How a two-helix minibinder meets the Hpt domain of a Breoghania protein

The target is an Hpt domain-containing protein from a Breoghania species; domains of this family pass phosphoryl groups along signalling chains through a histidine. The site is built mostly from helices, and it poses a mixed chemical problem. Greasy and aromatic side chains (Trp9, Leu12, Tyr13, Leu16, Met34, Leu46, Phe53) are interspersed with positive ones (Lys19, Arg27, Lys57, Lys63, Arg82) and negative ones (Glu37, Glu49, Asp50). A binder must cover the first group with matching apolar surface while giving the charged groups suitable partners.

Every structure and every binding outcome described here was computed by a structure prediction model, not measured.

Target sequence: MSQTEQATWNDLYETLRAKYLKAMPERLETLEAMLREIEHCEDPGLLREDLTFHAHKIVGSGKTYGFDAISAQARRLEDALRDFSLTLDEATRPAGALIKECRKVISSGPTG

The first template was a minibinder of 65 residues with two helices joined by a loop. In its modelled complex, the binder's Asp3, Val7, Leu10, Ile55 and Tyr58 gathered around the target's Trp9, and its Leu51 lay against the target's Leu16. Farther along, binder residues Leu40, Tyr41 and Tyr44 surrounded the target's Phe53. Salt bridges joined binder Arg31 to target Glu49, binder Asp47 to target Arg27, and binder Glu50 to target Lys19.

Starting binder sequence: SEDDEQVEELAKLVKKEKKKIDKRYEEMKKRHGSKSLEKLYDDYYEDLFELGEAIAKYKEMKAKQ

Modelled complex:
Amino acid sequence: MSQTEQATWNDLYETLRAKYLKAMPERLETLEAMLREIEHCEDPGLLREDLTFHAHKIVGSGKTYGFDAISAQARRLEDALRDFSLTLDEATRPAGALIKECRKVISSGPTG
Amino acid sequence: SEDDEQVEELAKLVKKEKKKIDKRYEEMKKRHGSKSLEKLYDDYYEDLFELGEAIAKYKEMKAKQ
Repeated sequence: MSQTEQATWNDLYETLRAKYLKAMPERLETLEAMLREIEHCEDPGLLREDLTFHAHKIVGSGKTYGFDAISAQARRLEDALRDFSLTLDEATRPAGALIKECRKVISSGPTG
Repeated sequence: SEDDEQVEELAKLVKKEKKKIDKRYEEMKKRHGSKSLEKLYDDYYEDLFELGEAIAKYKEMKAKQ
């Protein structure tokens, strides 16, 4: 398919969306690895900031490519991580729902 | 058109996200140094850059019609 001056927006957008789907397993593994580090980390504040930024990335990319359930769960995680009245353990509790949504998409493709 | 509306919404998203990332990156760099943070931020910068390039390419092709 030609991507020159005659490429449609749908062609350009769907190319990016497919790339995002291909990368999703790696991004999920990154989240899971960060969660496993909670009990061994030397700097819980930095880990929390990394988790917050990773959640933020998922909110934005989910919103961009129409994965609304993923984006919604990532926002719950990000909001909890930004709430400093919560401990790190409490703030990461929403990650389970996010992981479940990501796994649904990885195993069966996007649902509208 | 629906395509033009979607492209404009995504262009606004890219602009807004780049501002947030630039600001946050500079704050985190001051507190923690840059090595591990660069990797996390580079991935998102690349996502936004690629989306921005697709948007620019679309607008360029439309302007030539």

The first mutant combined Leu37Glu and Glu50Thr, both on the binder's second helix. Leu37 made only slight contact with the target's Leu46 and Asp50, whereas Glu50 lay along the target's Lys19 and formed a salt bridge with it. Together the mutations were expected to hurt binding badly, and the template was kept. The model gave no trustworthy placement for this mutant, so its new contacts cannot be read. One likely factor is that threonine has no charge with which to answer Lys19.

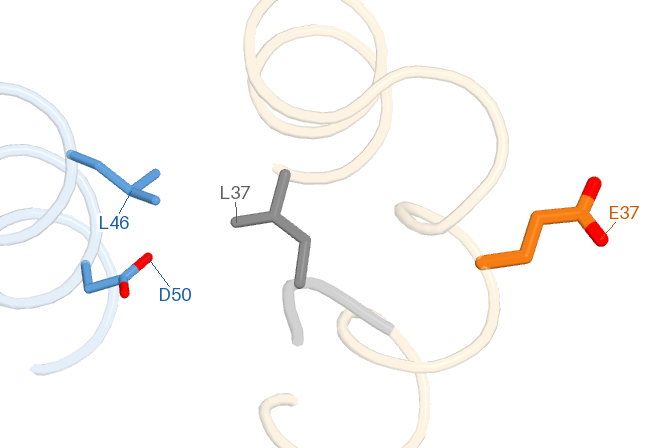
Close-up of Leu37Glu laid onto the earlier design's pose, with the old side chain in gray, the new one in orange, and the target's Leu46 and Asp50 in blue. Only one of the repeated predictions is pictured each time, with dashes for its possible hydrogen bonds; the text goes by what most predictions agree on, which may be fewer bonds.

The next mutant carried Leu10Ile and Leu13Gln, on the binder's first helix. Leu10 packed against three target residues, Trp9, Tyr13 and Thr64, and Leu13 packed against Thr64 as well. This pair was expected to hurt, and the template stood. Ile10 kept only the contact with Tyr13, Gln13 grazed Lys63 and Thr64, and a hydrogen bond from the backbone of the binder's Leu40 to the target's Lys57 disappeared. Isoleucine is as greasy as leucine but differently branched, so shape may have mattered at position 10, though the change at position 13 clouds the picture.

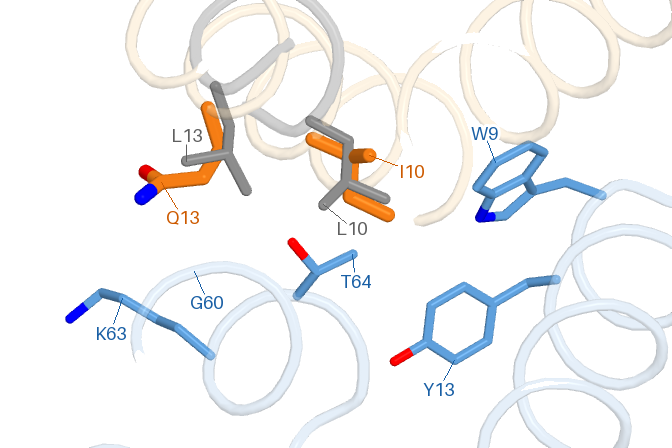
Close-up of Leu10Ile and Leu13Gln beside the target's Trp9, Tyr13, Gly60, Lys63 and Thr64.

Position 10 was changed again in a mutant that paired Leu10Gln with Leu37Arg. The template residues were the same two leucines: Leu10 against Trp9, Tyr13 and Thr64, and Leu37 lightly touching Leu46 and Asp50. A large loss was expected from this mutant, and it was not carried forward. No reliable arrangement emerged from which to read contacts. Both mutations put a polar or charged side chain where an apolar one had been, which probably weakened the greasy part of the interface.

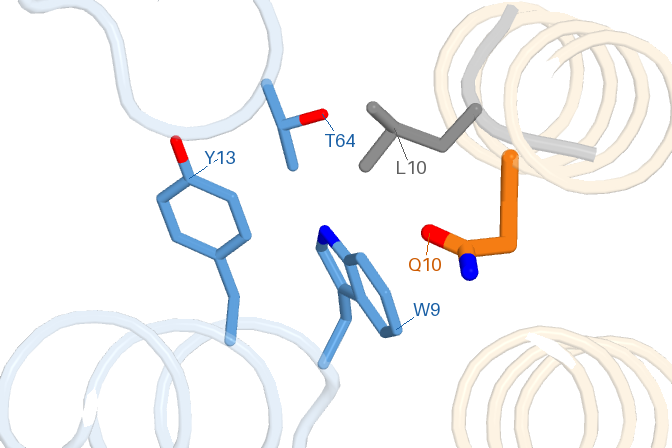
Close-up of Leu10Gln laid onto the earlier design's pose, with the target's Trp9, Tyr13 and Thr64.

Lys20Gln and Leu51Ser came together in the following mutant. Lys20, on the first helix, only brushed the target's His56, while Leu51, on the second, packed against Leu16. The combination was expected to hurt severely, so the template was unchanged. The binder shifted on the target. Gln20 gained a hydrogen bond to Lys57, and the binder's Glu17 exchanged its hydrogen bond to His56 for a salt bridge with Lys57. Binder residues Gln6 and Ile21 found new packing on Trp9 and Lys57, but Leu10 lost Tyr13 and Thr64, and Ser51 made only faint contact with Leu16 and Tyr65. Serine is short and polar, and so presumably a poor substitute for leucine beside Leu16.

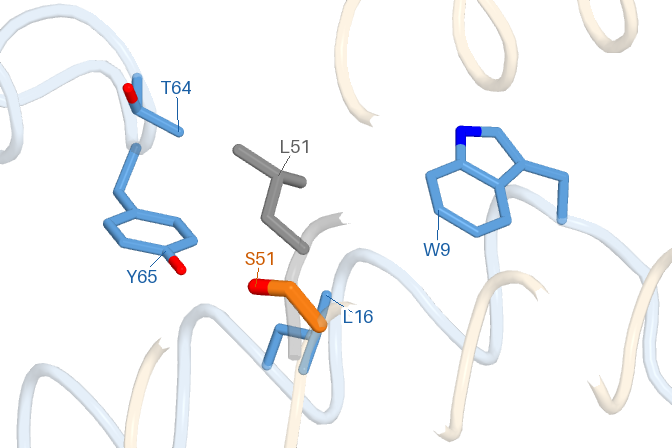
Close-up of Leu51Ser, with the target's Trp9, Leu16, Thr64 and Tyr65.

Another mutant joined Leu10Phe to Ala54Ile. Leu10 had its usual three partners, and Ala54, on the second helix, sat lightly among the target's Trp9, Leu12 and Leu16. Binding was expected to suffer greatly, and the template remained in place. Again the model could not place the binder with confidence. Both new side chains are greasy but larger than the old ones, so crowding is a plausible cause.

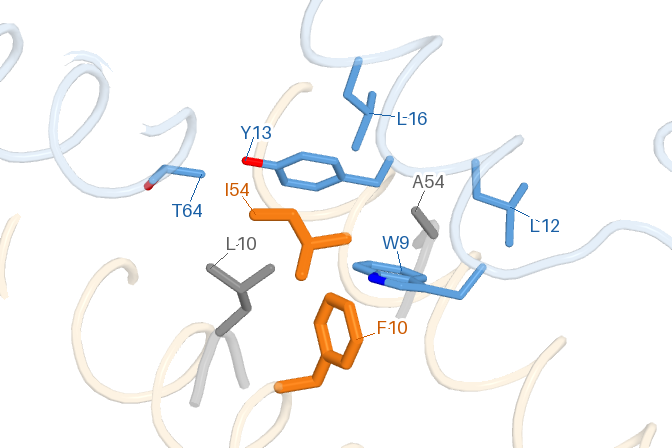
Close-up of Leu10Phe and Ala54Ile laid onto the earlier design's pose, with the target's Trp9, Leu12, Tyr13, Leu16 and Thr64.

Gln6His and Met61Gln lay near the two ends of the binder chain. Gln6 hydrogen-bonded to the target's Trp9, and Met61 made only slight contact with Leu12. This mutant was expected to help, and it became the new template. His6 kept the hydrogen bond to Trp9 and added packing on Tyr13. Gln61 packed on the target's Gln6 and hydrogen-bonded to the backbone of Ala7. The binder's Lys20 now packed on His56, although the backbone hydrogen bond from Leu40 to Lys57 was lost. A polar side chain at position 61 probably suits the exposed polar backbone of the target's loop, but the two mutations were not separated.

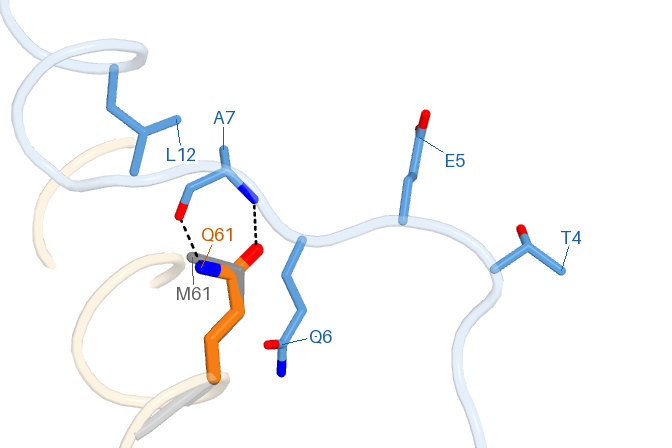
Close-up of Met61Gln, with the target's Thr4, Glu5, Gln6, Ala7 and Leu12.

On this template, Asp47Gln was combined with Gln61Leu. Asp47 held a salt bridge with the target's Arg27, and Gln61 had the loop contacts just described. The pair was expected to hurt, and the template was retained. Gln47 merely touched Tyr20, Arg27 and Ser61, and Leu61 merely touched Thr8, while the binder's Tyr44 gained packing on Gly60. Neither replacement could keep its predecessor's polar interaction, a likely reason for the loss.

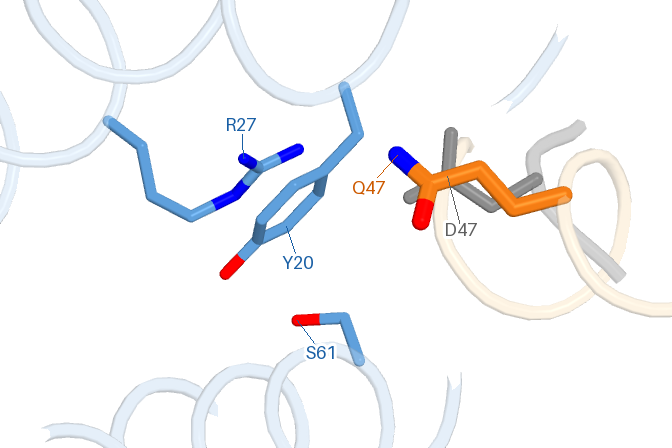
Close-up of Asp47Gln, with the target's Tyr20, Arg27 and Ser61.

Ala54Gln and Tyr58Glu altered the second helix where it faces the target's Trp9. Ala54 was in light contact with Trp9, Leu12 and Leu16, and Tyr58 packed on Trp9. The mutant was expected to be much the poorer binder, and the template did not change. No dependable pose was available. Glutamate has no aromatic ring to set against Trp9, which may account for part of the damage.

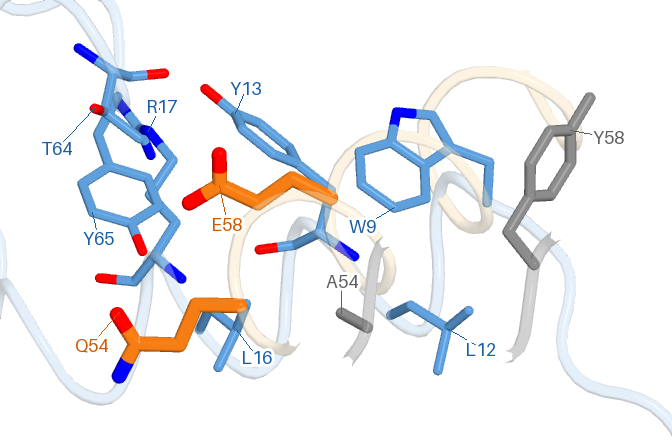
Close-up of Ala54Gln and Tyr58Glu laid onto the earlier design's pose, with the target's Trp9, Leu12, Tyr13, Leu16, Arg17, Thr64 and Tyr65.

His32Met, in the loop between the helices, was tested with Lys64Glu near the end of the chain. His32 packed on the target's Leu46 and hydrogen-bonded to Glu49; Lys64 had no lasting contact. These mutations were expected to hurt, so the template stayed. Met32 kept no stable contact, Glu64 only skimmed the target's Gln6, and the binder's Lys20 lost its packing on His56. Methionine's side chain is a poor hydrogen-bonding partner for Glu49, which fits the result.

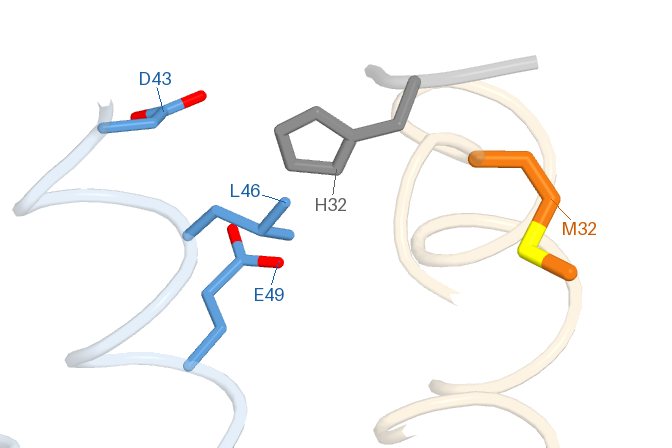
Close-up of His32Met, with the target's Asp43, Leu46 and Glu49.

Val7Ile and Gln61Tyr formed the next pair. Val7 packed on the target's Trp9, and Gln61 kept its packing on Gln6 and its hydrogen bond to the backbone of Ala7. The mutant was expected to lose a great deal, and it was set aside. Its pose was too uncertain to interpret. Both side chains had grown, so they may have been too bulky for their surroundings.

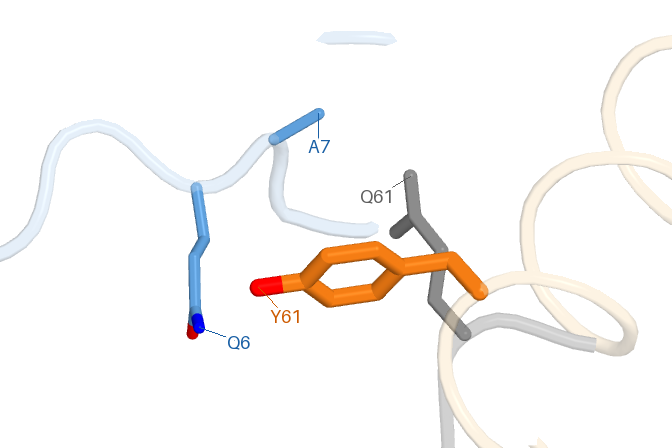
Close-up of Gln61Tyr, with the target's Gln6 and Ala7.

Glu17Gln and Arg24Tyr both fell on the first helix. Glu17 packed on and hydrogen-bonded to the target's His56. Arg24 hydrogen-bonded to the backbone of Glu49, formed a salt bridge with Asp50 and packed on Phe53. Their joint replacement was expected to hurt, leaving the template as it was. Tyr24 packed on Thr52, Phe53 and Arg82 and hydrogen-bonded to the backbone of Phe53, and the binder's Leu13 gained Thr64. Gln17, however, barely met His56 and Gly60. The new contacts apparently did not repay the lost polar ones.

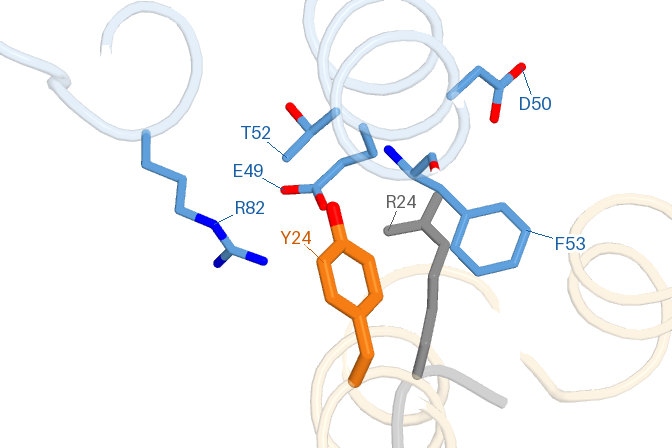
Close-up of Arg24Tyr, with the target's Glu49, Asp50, Thr52, Phe53 and Arg82.

Arg24 was replaced again, this time by Arg24Leu alongside Met28Tyr. Arg24 had the partners listed above, and Met28 packed on the target's Leu46. The change was expected neither to help nor to hurt appreciably, and the template was kept. Leu24 only touched Phe53, while Tyr28 still packed on Leu46. The binder's Leu37 gained packing on Asp50 and its Leu40 on His54, which may have offset the lost salt bridge.

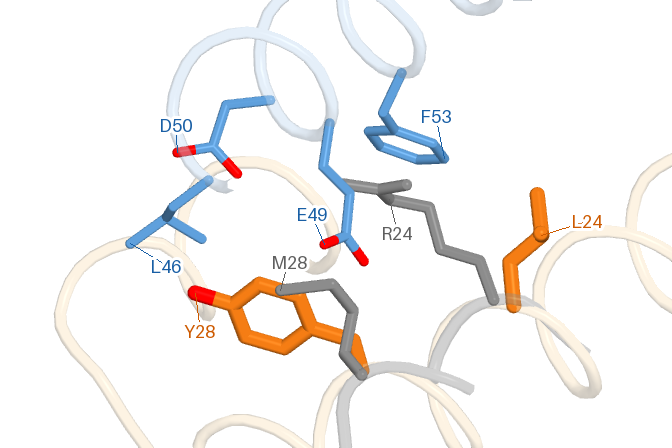
Close-up of Met28Tyr and Arg24Leu, with the target's Leu46, Glu49, Asp50 and Phe53.

Lys20Tyr and Ser36Arg changed one residue on each helix. Lys20 packed on the target's His56, and Ser36, at the start of the second helix, had no lasting contact. This mutant was expected to help greatly, and it became the template. Tyr20 packed on both Phe53 and His56 and hydrogen-bonded to Arg82. Arg36 packed on Met34 and formed salt bridges with Glu37 and Asp50. Nearby, the binder's Ser34 hydrogen-bonded to Asp50 and its Leu37 packed on Asp50 and Phe53, though His32 lost Leu46. An aromatic ring beside Phe53 and a positive charge between two acids are both sensible matches, but how much each contributed is unknown.

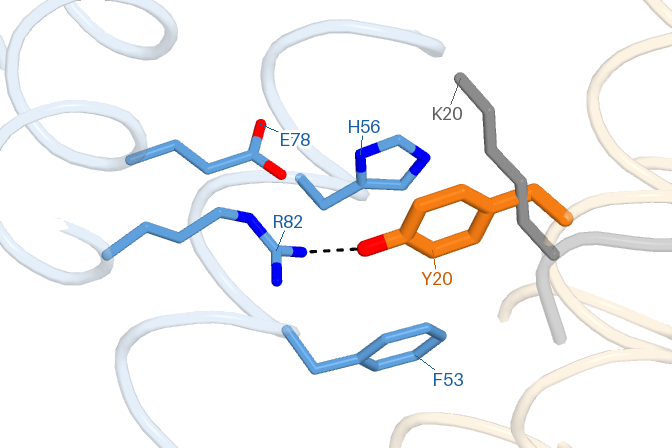
Close-up of Lys20Tyr, with the target's Phe53, His56, Glu78 and Arg82.

Arg36Asn was then paired with Leu51Arg. Arg36 held its salt bridges with Glu37 and Asp50, and Leu51 still packed on Leu16. A severe loss was expected, and the template was preserved. Asn36 had no stable contact. Arg51 packed on and hydrogen-bonded to Thr64, Ala54 packed on Leu16, and Arg27 took the binder's Asp43 as its salt-bridge partner in place of Asp47. The binder's Leu37 also lost Glu49. Uncharged asparagine cannot replace arginine's salt bridges, a probable part of the cost.

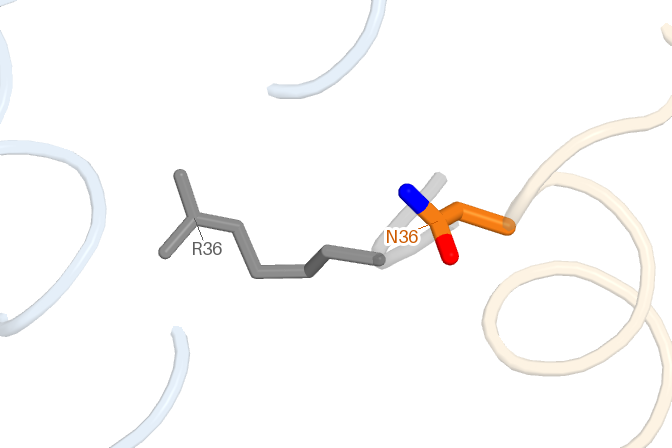
Close-up of Arg36Asn, with the old binder laid onto the new pose; no target residue is close enough to be drawn.

Val7Ala and Tyr41Ile trimmed two apolar contacts. Val7 packed on the target's Trp9 and Tyr41 on Phe53. Binding was expected to stay about the same, so the template was not replaced. Ala7 still packed on Trp9 and Ile41 on Phe53, while packing on Asp50 passed from the binder's Leu37 to its Arg36. The smaller apolar side chains evidently preserved enough of the contact.

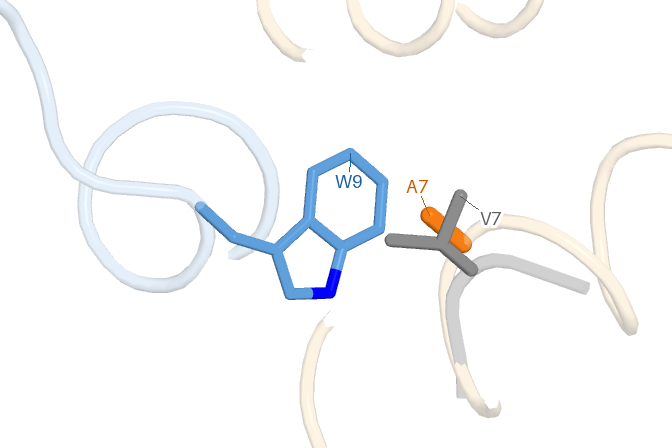
Close-up of Val7Ala, with the target's Trp9.

Arg36Phe and Leu51Ala returned to two earlier positions. Arg36 made the salt bridges with Glu37 and Asp50, and Leu51 the packing on Leu16. The double mutant was expected to hurt badly, and the template went on unchanged. Phe36 packed on Ala33, Met34, Glu37 and Leu47, and the binder's Arg24 and Met28 gained contacts, but Leu10 lost Tyr13, Leu37 lost Glu49 and Asp50, and Ala51 scarcely reached Leu16 and Tyr65. Phenylalanine offers no charge to the acids, and this probably outweighed its added packing.

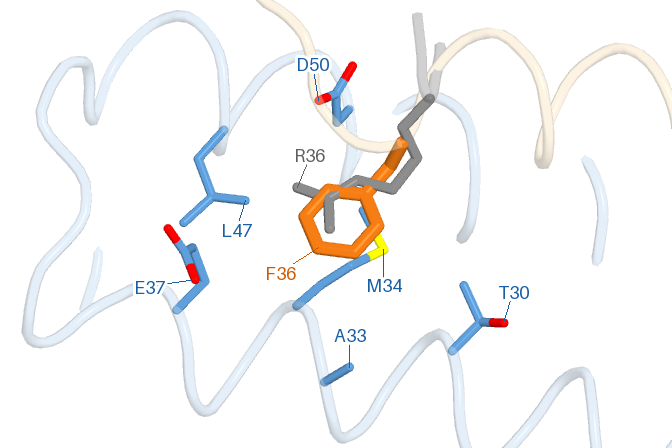
Close-up of Arg36Phe, with the target's Thr30, Ala33, Met34, Glu37, Leu47 and Asp50.

Val7Ala appeared once more, now with Leu13His. Val7 packed on the target's Trp9, and Leu13 lightly touched Gly60, Lys63 and Thr64. No real change in binding was expected, and the template was retained. Ala7 kept Trp9, and His13 packed on Gly60, hydrogen-bonded to its backbone and hydrogen-bonded to Thr64. The contacts do not explain why these additions brought no predicted gain.

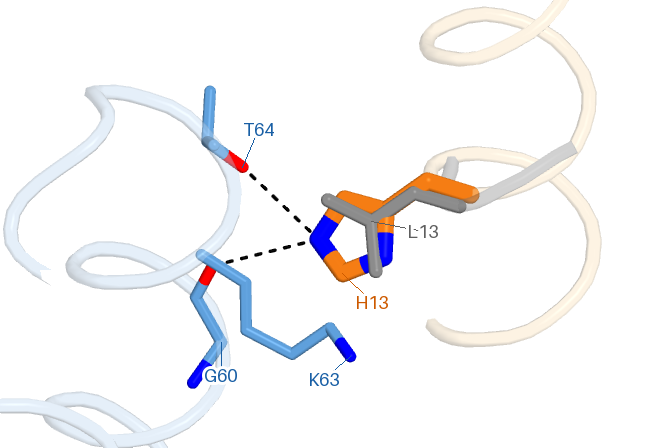
Close-up of Leu13His, with the target's Gly60, Lys63 and Thr64.

The best design overall was therefore the template carrying Gln6His, Met61Gln, Lys20Tyr and Ser36Arg. It was expected to bind far better than the starting binder, and its interface was predicted with confidence.

Final binder sequence: SEDDEHVEELAKLVKKEKKYIDKRYEEMKKRHGSKRLEKLYDDYYEDLFELGEAIAKYKEQKAKQ

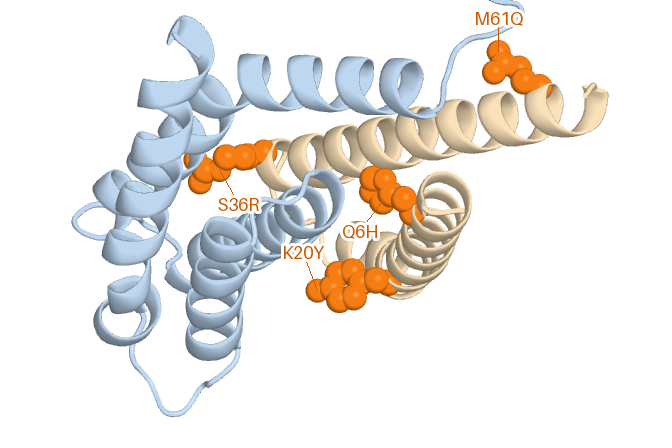
The whole final complex, with the target in pale blue, the binder in pale orange, and the side chains that differ from the start as orange spheres.

Taken together, the predictions favor a binder that keeps leucine at positions 10 and 51, against the target's Trp9, Tyr13 and Thr64 and its Leu16. Every replacement tried there was expected to hurt, although always in company with another mutation. They also favor leucine at 37 over a charged residue, small alanine at 54, and tyrosine at 58 against Trp9, with the same caution. Position 7 needs only a small apolar side chain, since alanine served about as well as valine, and isoleucine at 41 could stand in for tyrosine near Phe53. Around the greasy core, the predictions favor tyrosine at 20 beside Phe53, His56 and Arg82, arginine at 36 facing Glu37 and Asp50, and glutamine at 61 for the loop backbone at Ala7. They lean towards acids at 47 and 50, facing Arg27 and Lys19, and at 17, facing His56. Arginine at 24 looks less essential. What to avoid is polar or shortened side chains against Leu16, added bulk at 54, and uncharged residues opposite Glu37 and Asp50.